The target was a bacterial HEPN domain-containing protein, or possibly a single domain of one, and the binder was a nanobody.

Target sequence: MNEEAVSIWIRRAENDLKIGKDELGTEDPATDAVCFHMQQCVEKYLKAFLVFHGKEFPHSHDIALLVSLCPNIDPEFARLTEWGVDALTDYSVEEAKRAVELAEEVRGFVRKKLAQGGFALP

Starting nanobody: QVQLQESGGGLVQAGGSLRLSCAASGSISSISTMGWYRQAPGKEREFVAGIDSDGNTVYADSVKGRFTISRDNAKNTVYLQMNSLKPEDTAVYYCAVRQKRQVGGRVLPLFFKYYWGQGTQVTVSS

The two are predicted to dock like this:
């Protein structure tokens, strides 16, 4: 039951990652769409982590609240509170690439912690 | 640049209450999330409570039911009402805010910077 819910969040997050990476690889990418899907990927991976640990989370799309809960469960998540880069003046390809890098960092970190907790990753 | 000023800390007996305030000033137009962290001697800083611009809240398990976070968007101020205080709540309490990056009026949701206050001491005696 708990593992089914975790699997659903992960599957949805992987779809967002795929969509954003595929769009970034096009000749004239919709960089705002890339960034949107990377935010969705991050949000869903954090929700998967919280669900795995039986934690309630807010119905907020502000990932800052979700990130705030994670270090109290696993202190290694504290480094996620230092996300951020000096952003460019528009939705540049550089911003989209950075968004993909951040999403993949969160993905890797959450997948590592889930595996360490005994979850069978797909 | 965002500047944060905490107030309301102090010494209180176990079972007592305190209310912390944190006012934000400076470049505040894109502040999205405000919250409170604490650090006891010899321990790492830990999250206490957070609130987004829509009023959604989240609490650490250790304070849920005893602490209440709120914000006044007009004053750019976040509050922490701390009831039923315990000696283990003794710590320096830090206000934290996140400022989301905006480009051309659009929010870049993965790009943000944390700003921290200088902290206010809360001491709960037994």
């Amino acid at each position: 039951m708990n593992e089914e819910a975790v699997s659903i969040w992960i599957r949805r997050a992987e779809n967002d990652l795929k969509i954003g990476k595929d769009e970034l690889g096009t000749e004239d990418p919709a960089t705002d769409a890339v960034c949107f899907h990377m935010q969705q990927c991050v949000e869903k991976y954090l929700k998967a982590f919280l669900v795995f640990h039986g934690k309630e989370f807010p119905h907020s799309h502000d990932i800052a609240l979700l990130v705030s809960l994670c270090p109290n469960i696993d202190p290694e998540f504290a480094r996620l509170t230092e996300w951020g880069v000096d952003a460019l003046t528009d939705y540049s390809v550089e911003e989209a690439k950075r968004a993909v890098e951040l999403a993949e960092e969160v993905r890797g970190f959450v997948r590592k912690k889930l595996a360490q907790g005994g979850f069978a990753l797909p | 640049q965002v500047q944060l000023q905490e107030s309301g800390g102090g010494l209180v007996q176990a079972g007592g209450s305190l209310r912390l305030s944190c006012a934000a000033s400076g470049s505040i137009s894109s502040i999205s999330t405000m919250g409170w962290y604490r650090q006891a001697p010899g321990k790492e800083r830990e999250f206490v409570a957070g609130i987004d611009s829509d009023g959604n809240t989240v609490y650490a398990d250790s304070v849920k039911g005893r602490f209440t976070i709120s914000r006044d968007n007009a004053k750019n101020t976040v509050y922490l009402q701390m009831n039923s205080l315990k000696p283990e709540d003794t710590a320096v309490y830090y206000c934290a805010v996140r400022q989301k990056r905006q480009v051309g009026g659009r929010v870049l949701p993965l790009f943000f910077k944390y700003y921290w206050g200088q902290g206010t001491q809360v001491t709960v005696s037994s």

Residues are numbered sequentially along each chain, not by an antibody scheme. The site was largely helical and had two main parts. One ran from target K55 to N72, placing polar S60 and D62 beside hydrophobic L65 and L69, and met the nanobody's CDR1, CDR2 and framework. The other, including target Q39, V42, W83, A99 and L102, met the long CDR3.

All structures and binding changes here came from a computational model's assessment of each variant, and none was measured.

## Candidate 1: T33S

After T33S, the predicted affinity for the target was lower. In CDR1, T33 had hydrogen-bonded to target D62 and packed against L65. Serine keeps the hydroxyl but lacks the methyl group, so packing may have weakened in this background. The model could not place the variant reliably, which left that explanation untested.

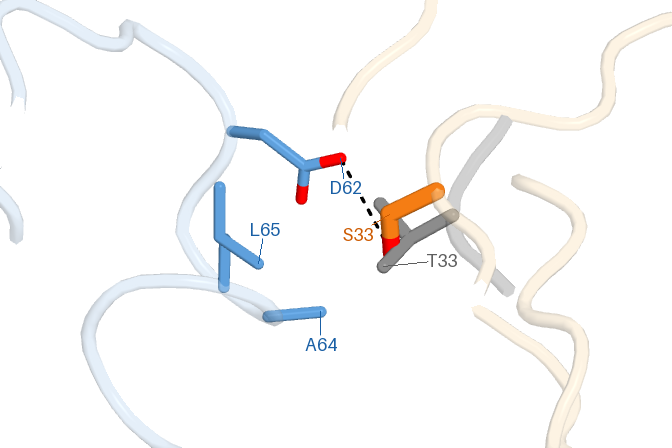
T33S near target D62, A64 and L65, with the old side chain in gray, the new one in orange and target residues in blue. Here and below, any dashes link polar atoms that lie close in one sampled model; the text goes by what most predictions agree on, which may be fewer bonds.

## Candidate 2: D52W/N56H/V103T

Introducing D52W/N56H/V103T greatly decreased the predicted affinity. In CDR2, D52 had hydrogen-bonded to target S60 and lain against L65, while N56 only grazed that region. In CDR3, V103 had rested on target T89 and D90. No dependable complex emerged. A bulky tryptophan could have crowded the space around target S60, but the loss could not be assigned to any one mutation.

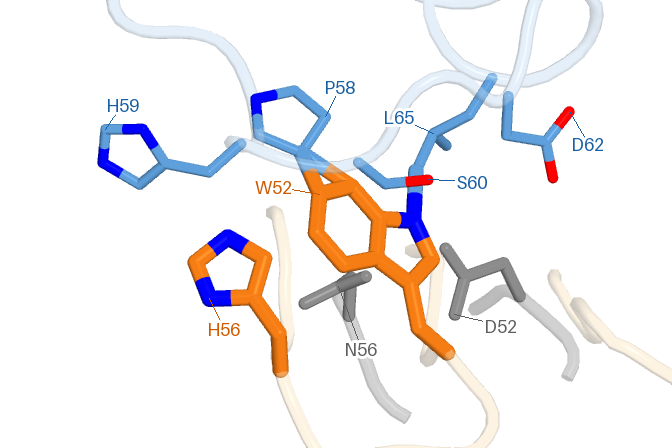
D52W and N56H beside target H59, S60, D62 and L65.

## Candidate 3: P109T

The modelled interaction between the target and the P109T variant was essentially unaffected. In CDR3, P109 had packed against target Q39, whereas T109 hydrogen-bonded to it through the backbone. Unlike proline, threonine has a backbone NH to donate. Binder V107 also gained a bond to Q39, but binder F47 lost its bond to target N72 and T33 came off target L65. Gains and losses may have cancelled, and the starting design was kept.

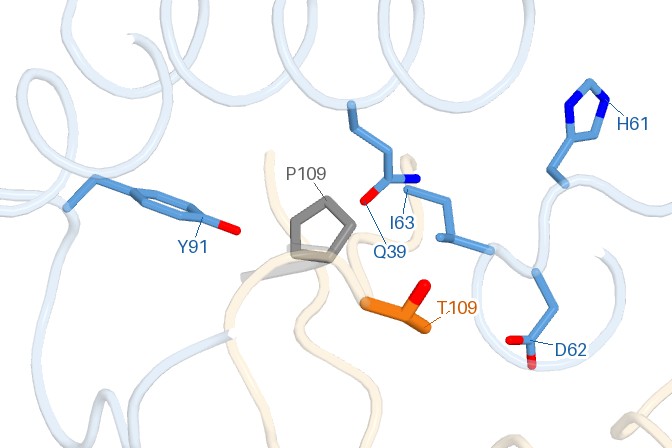
P109T among target Q39, H61, D62 and I63.

## Candidate 4: T33S/V58L/P109T

The predicted outcome of T33S/V58L/P109T for engagement of the target was an improvement. Binder S33 gave up packing on target L65 but bonded to D62 through its backbone. In CDR2, L58 covered target P58, L65 and L69 as valine had, and its longer side chain may have fitted this hydrophobic patch more snugly. T109 bonded to target Q39 and now also to the backbone of H61 and I63, a role suited to its hydroxyl.

Alone, T33S had been unfavorable and P109T neutral. V58L was not tested alone, so the gain could have come from it or from the combination. This became the best design so far, and all three mutations were carried forward.

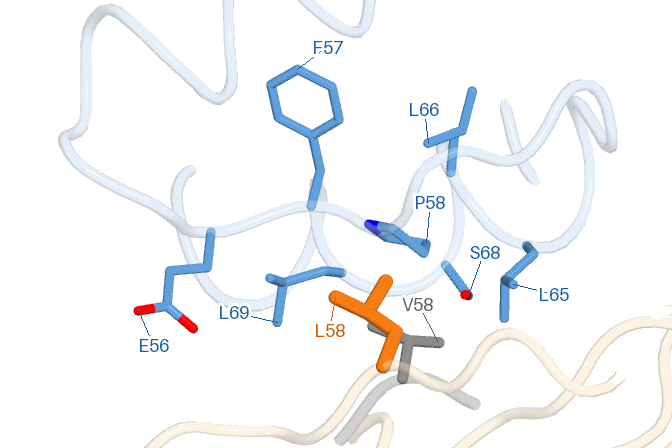
V58L beside target P58, L65 and L69.

## Candidate 5: D52E

After D52E, the predicted affinity was much lower. Binder D52 had bonded to target S60 while fitting against D62 and L65, and the variant had no reliable docked position. Glutamate keeps the charge but adds a methylene. Together with the earlier tryptophan variant, this suggested that the space suited a short side chain.

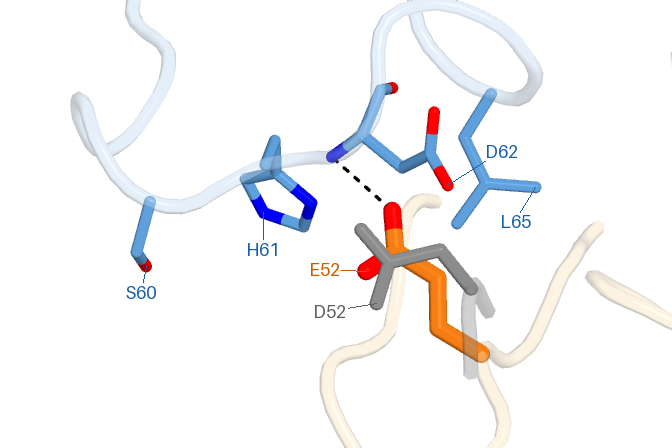
D52E near target S60, H61, D62 and L65.

## Candidate 6: F112H

Introducing F112H decreased the expected affinity. The CDR3 phenylalanine had packed against target W83, but histidine only brushed W83, G84 and V85. Binder T109 also lost its bond to the target H61 backbone. A smaller, more polar ring was probably a poorer partner for this hydrophobic surface.

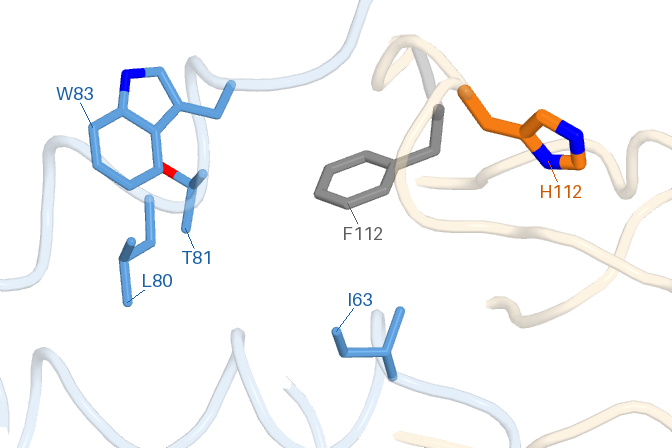
F112H near target I63, T81 and W83.

## Candidate 7: S33K

The modelled interaction between the target and the S33K variant suffered badly. Binder S33 had made a backbone hydrogen bond to target D62, and with lysine the model found no convincing arrangement. Pairing a positive charge with D62 might look attractive, but the long side chain probably lacked room where serine and threonine had fitted.

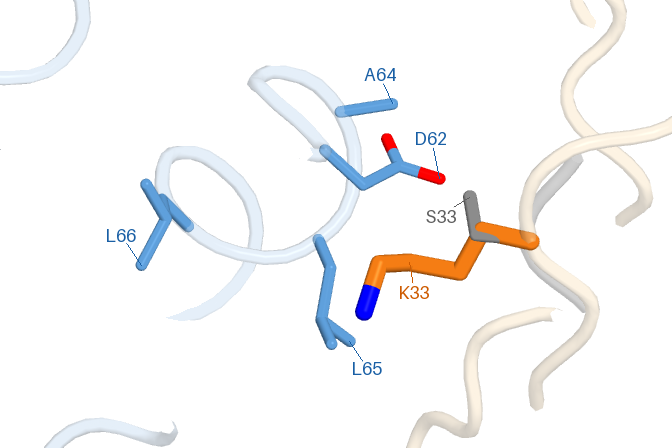
S33K, laid onto the earlier design's pose, near target D62, A64, L65 and L66.

## Candidate 8: L108G

The predicted outcome of L108G was a loss of binding. In CDR3, L108 had packed against target C35, Q39 and Y91, while glycine scarcely reached Y91. Hydrogen bonds also disappeared from binder T109 to target Q39, and from binder S32 and S33 to target D62. Removing the side chain and freeing the backbone may have unsettled the interface well beyond the mutation.

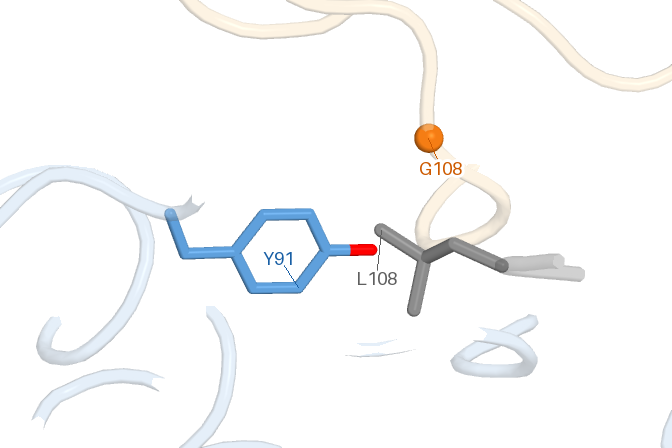
L108G near target Y91, with the old binder laid onto the new pose.

## Candidate 9: V107T

After V107T, the predicted affinity was about the same. Binder V107 in CDR3 had bonded to target Q39 through its backbone, and the similarly shaped threonine made only faint contact. A few other contacts lapsed, including binder F111 on target V85, without evident cost. The side chain here seemed to matter little, and the mutation was not kept.

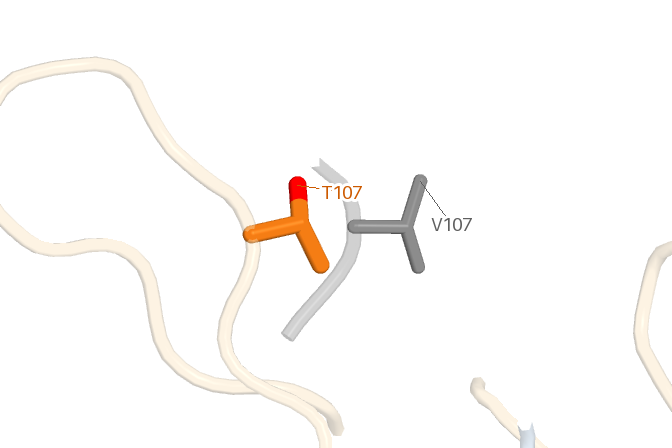
V107T, with no target residue close enough to be drawn.

## Candidate 10: S32Y/T57P/F112M

Introducing S32Y/T57P/F112M sharply decreased the computed affinity. Binder S32 in CDR1 had hydrogen-bonded to target D62, T57 in CDR2 had lain at the edge of target P58, and F112 had packed on target W83. The variant could not be docked with confidence. Tyrosine's bulk, proline's backbone constraint and the loss of the phenyl ring were all plausible causes that this candidate could not separate.

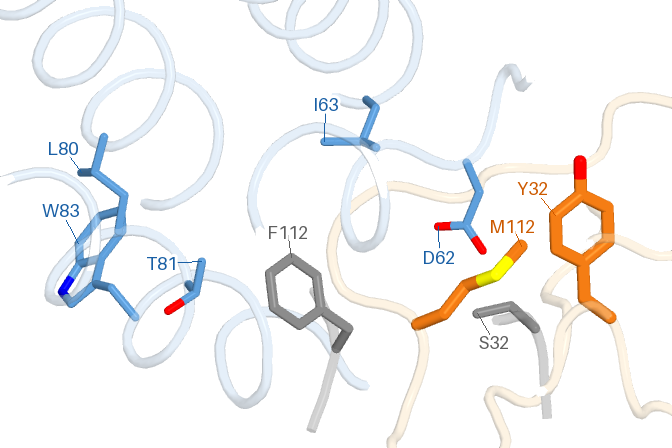
F112M and S32Y with target D62, I63, T81 and W83.

## Candidate 11: G50N

The modelled interaction between the target and the G50N variant suffered greatly. In CDR2, G50 had made only glancing contact with target L65, and the asparagine variant gave no trustworthy complex. Glycine may have been useful for the room it left, since a residue with little contact can still sit where a side chain would intrude.

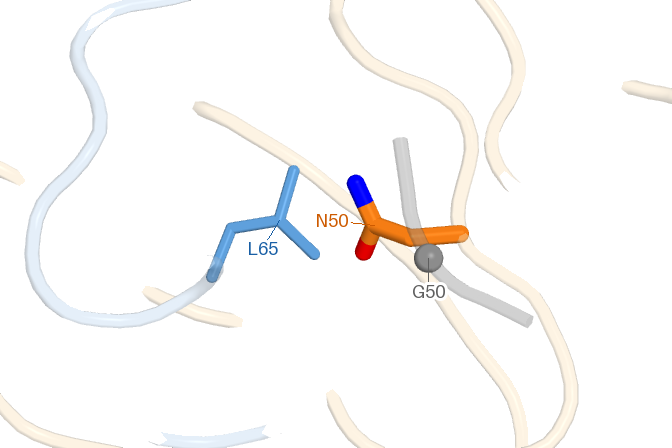
G50N next to target L65.

## Candidate 12: Y114M

The predicted outcome of Y114M for engagement of the target was an improvement. Binder Y114, late in CDR3, had packed against target T81, whereas methionine had no persistent target contact. The contacts did not explain the gain, although a slimmer, flexible side chain may have let the loop settle more easily. This became the best design so far.

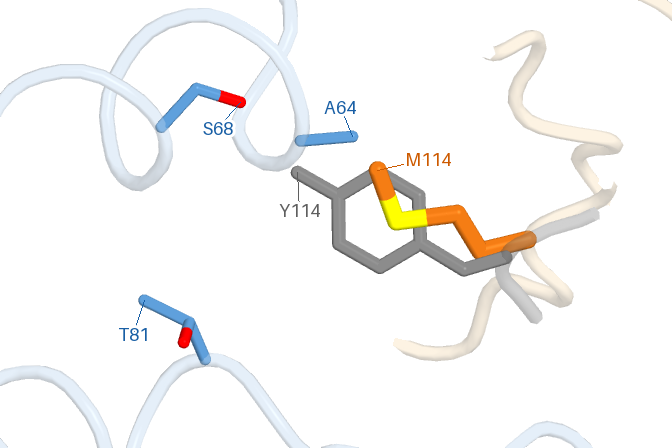
Y114M with target A64, S68 and T81.

## Candidate 13: N56V

After N56V, the expected affinity was lower. Binder N56 by now packed against target H59 and S60, and valine did the same, so the contacts offered no clear cause. Asparagine may have better suited these polar neighbors or the shape of the CDR2 turn.

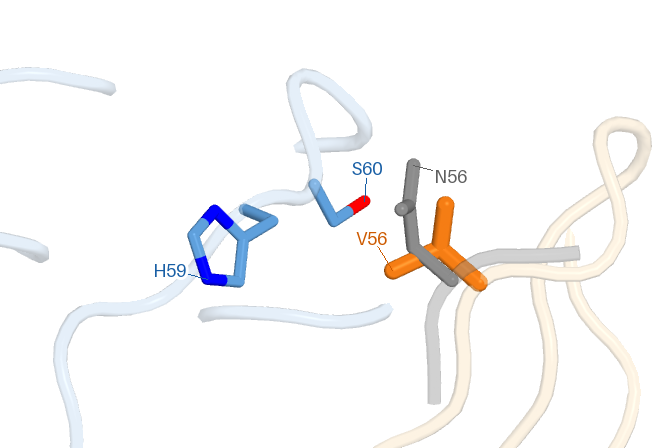
N56V beside target H59 and S60.

## Candidate 14: G50F/V107I/F112S

Introducing G50F/V107I/F112S greatly decreased the predicted affinity. Binder F50 packed on target A64 and L65, but binder D52 came off L65 and N56 left H59 and S60, consistent with crowding at position 50. I107 made a backbone bond to target Q39, which valine had only grazed in the best design so far. F112 had packed on target A64 and W83 and bonded to the V85 backbone, whereas serine hardly touched the surface.

New backbone bonds from binder F111 and K113 to target V85 did not compensate. No single mutation could be blamed, although changes at positions 50 and 112 had each been unfavorable alone.

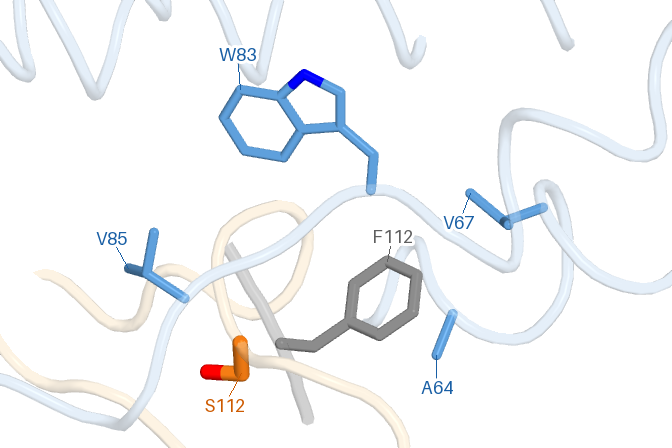
F112S near target A64, V67, W83 and V85.

## Candidate 15: R98S

The modelled interaction between the target and the R98S variant benefited. Binder R98, at the base of CDR3, had formed a salt bridge with target D62 in the starting design, but by now packed on A64 and bonded to its backbone and to S68. Serine only skimmed target D62 and A64. Meanwhile, binder T109 and F112 gained packing on target I63 as L110 lost it, and binder R106 gained packing on target D32. Removing the bulky arginine may have let CDR3 seat better, and the mutation was kept.

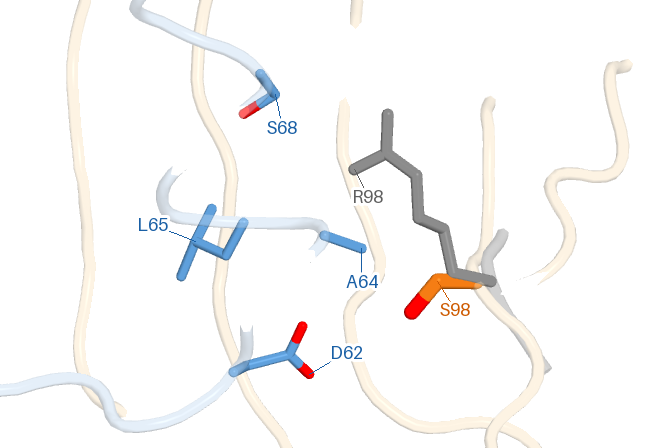
R98S near target D62, A64, L65 and S68.

## What the target favored

The best design overall carried T33S/V58L/R98S/P109T/Y114M. Its interface was confidently modelled, and its predicted binding was far better than that of the starting design.

Final nanobody: QVQLQESGGGLVQAGGSLRLSCAASGSISSISSMGWYRQAPGKEREFVAGIDSDGNTLYADSVKGRFTISRDNAKNTVYLQMNSLKPEDTAVYYCAVSQKRQVGGRVLTLFFKMYWGQGTQVTVSS

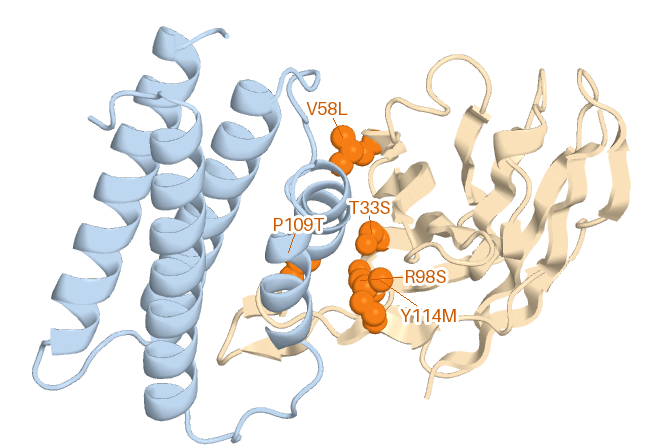
The final complex, with the target in pale blue, the binder in pale orange and side chains that differ from the start as orange spheres.

The predictions favored compact polar residues around target S60 and D62: binder S32, S33, D52 and N56. Beside them, binder F47 and L58 covered target L65 and L69, and glycine was preferred at position 50.

In CDR3, they favored hydrophobic side chains, with L108 against target C35, F36 and Q39, and F112 against I63, A64, V67 and W83. Binder T109 supplied hydrogen bonds to target Q39 and I63. Binder L110 and F111 packed around target A99, while binder D61, R101 and R106 formed salt bridges with target K55, E95 and D32, respectively, although none of these five binder positions was varied.

The predictions argued against long side chains at binder positions 33 and 52, any of the tested additions at 50, and stripping hydrophobic bulk from 108 or 112. At 98 and 114 they favored serine and methionine over bulkier residues, even at the cost of direct contacts.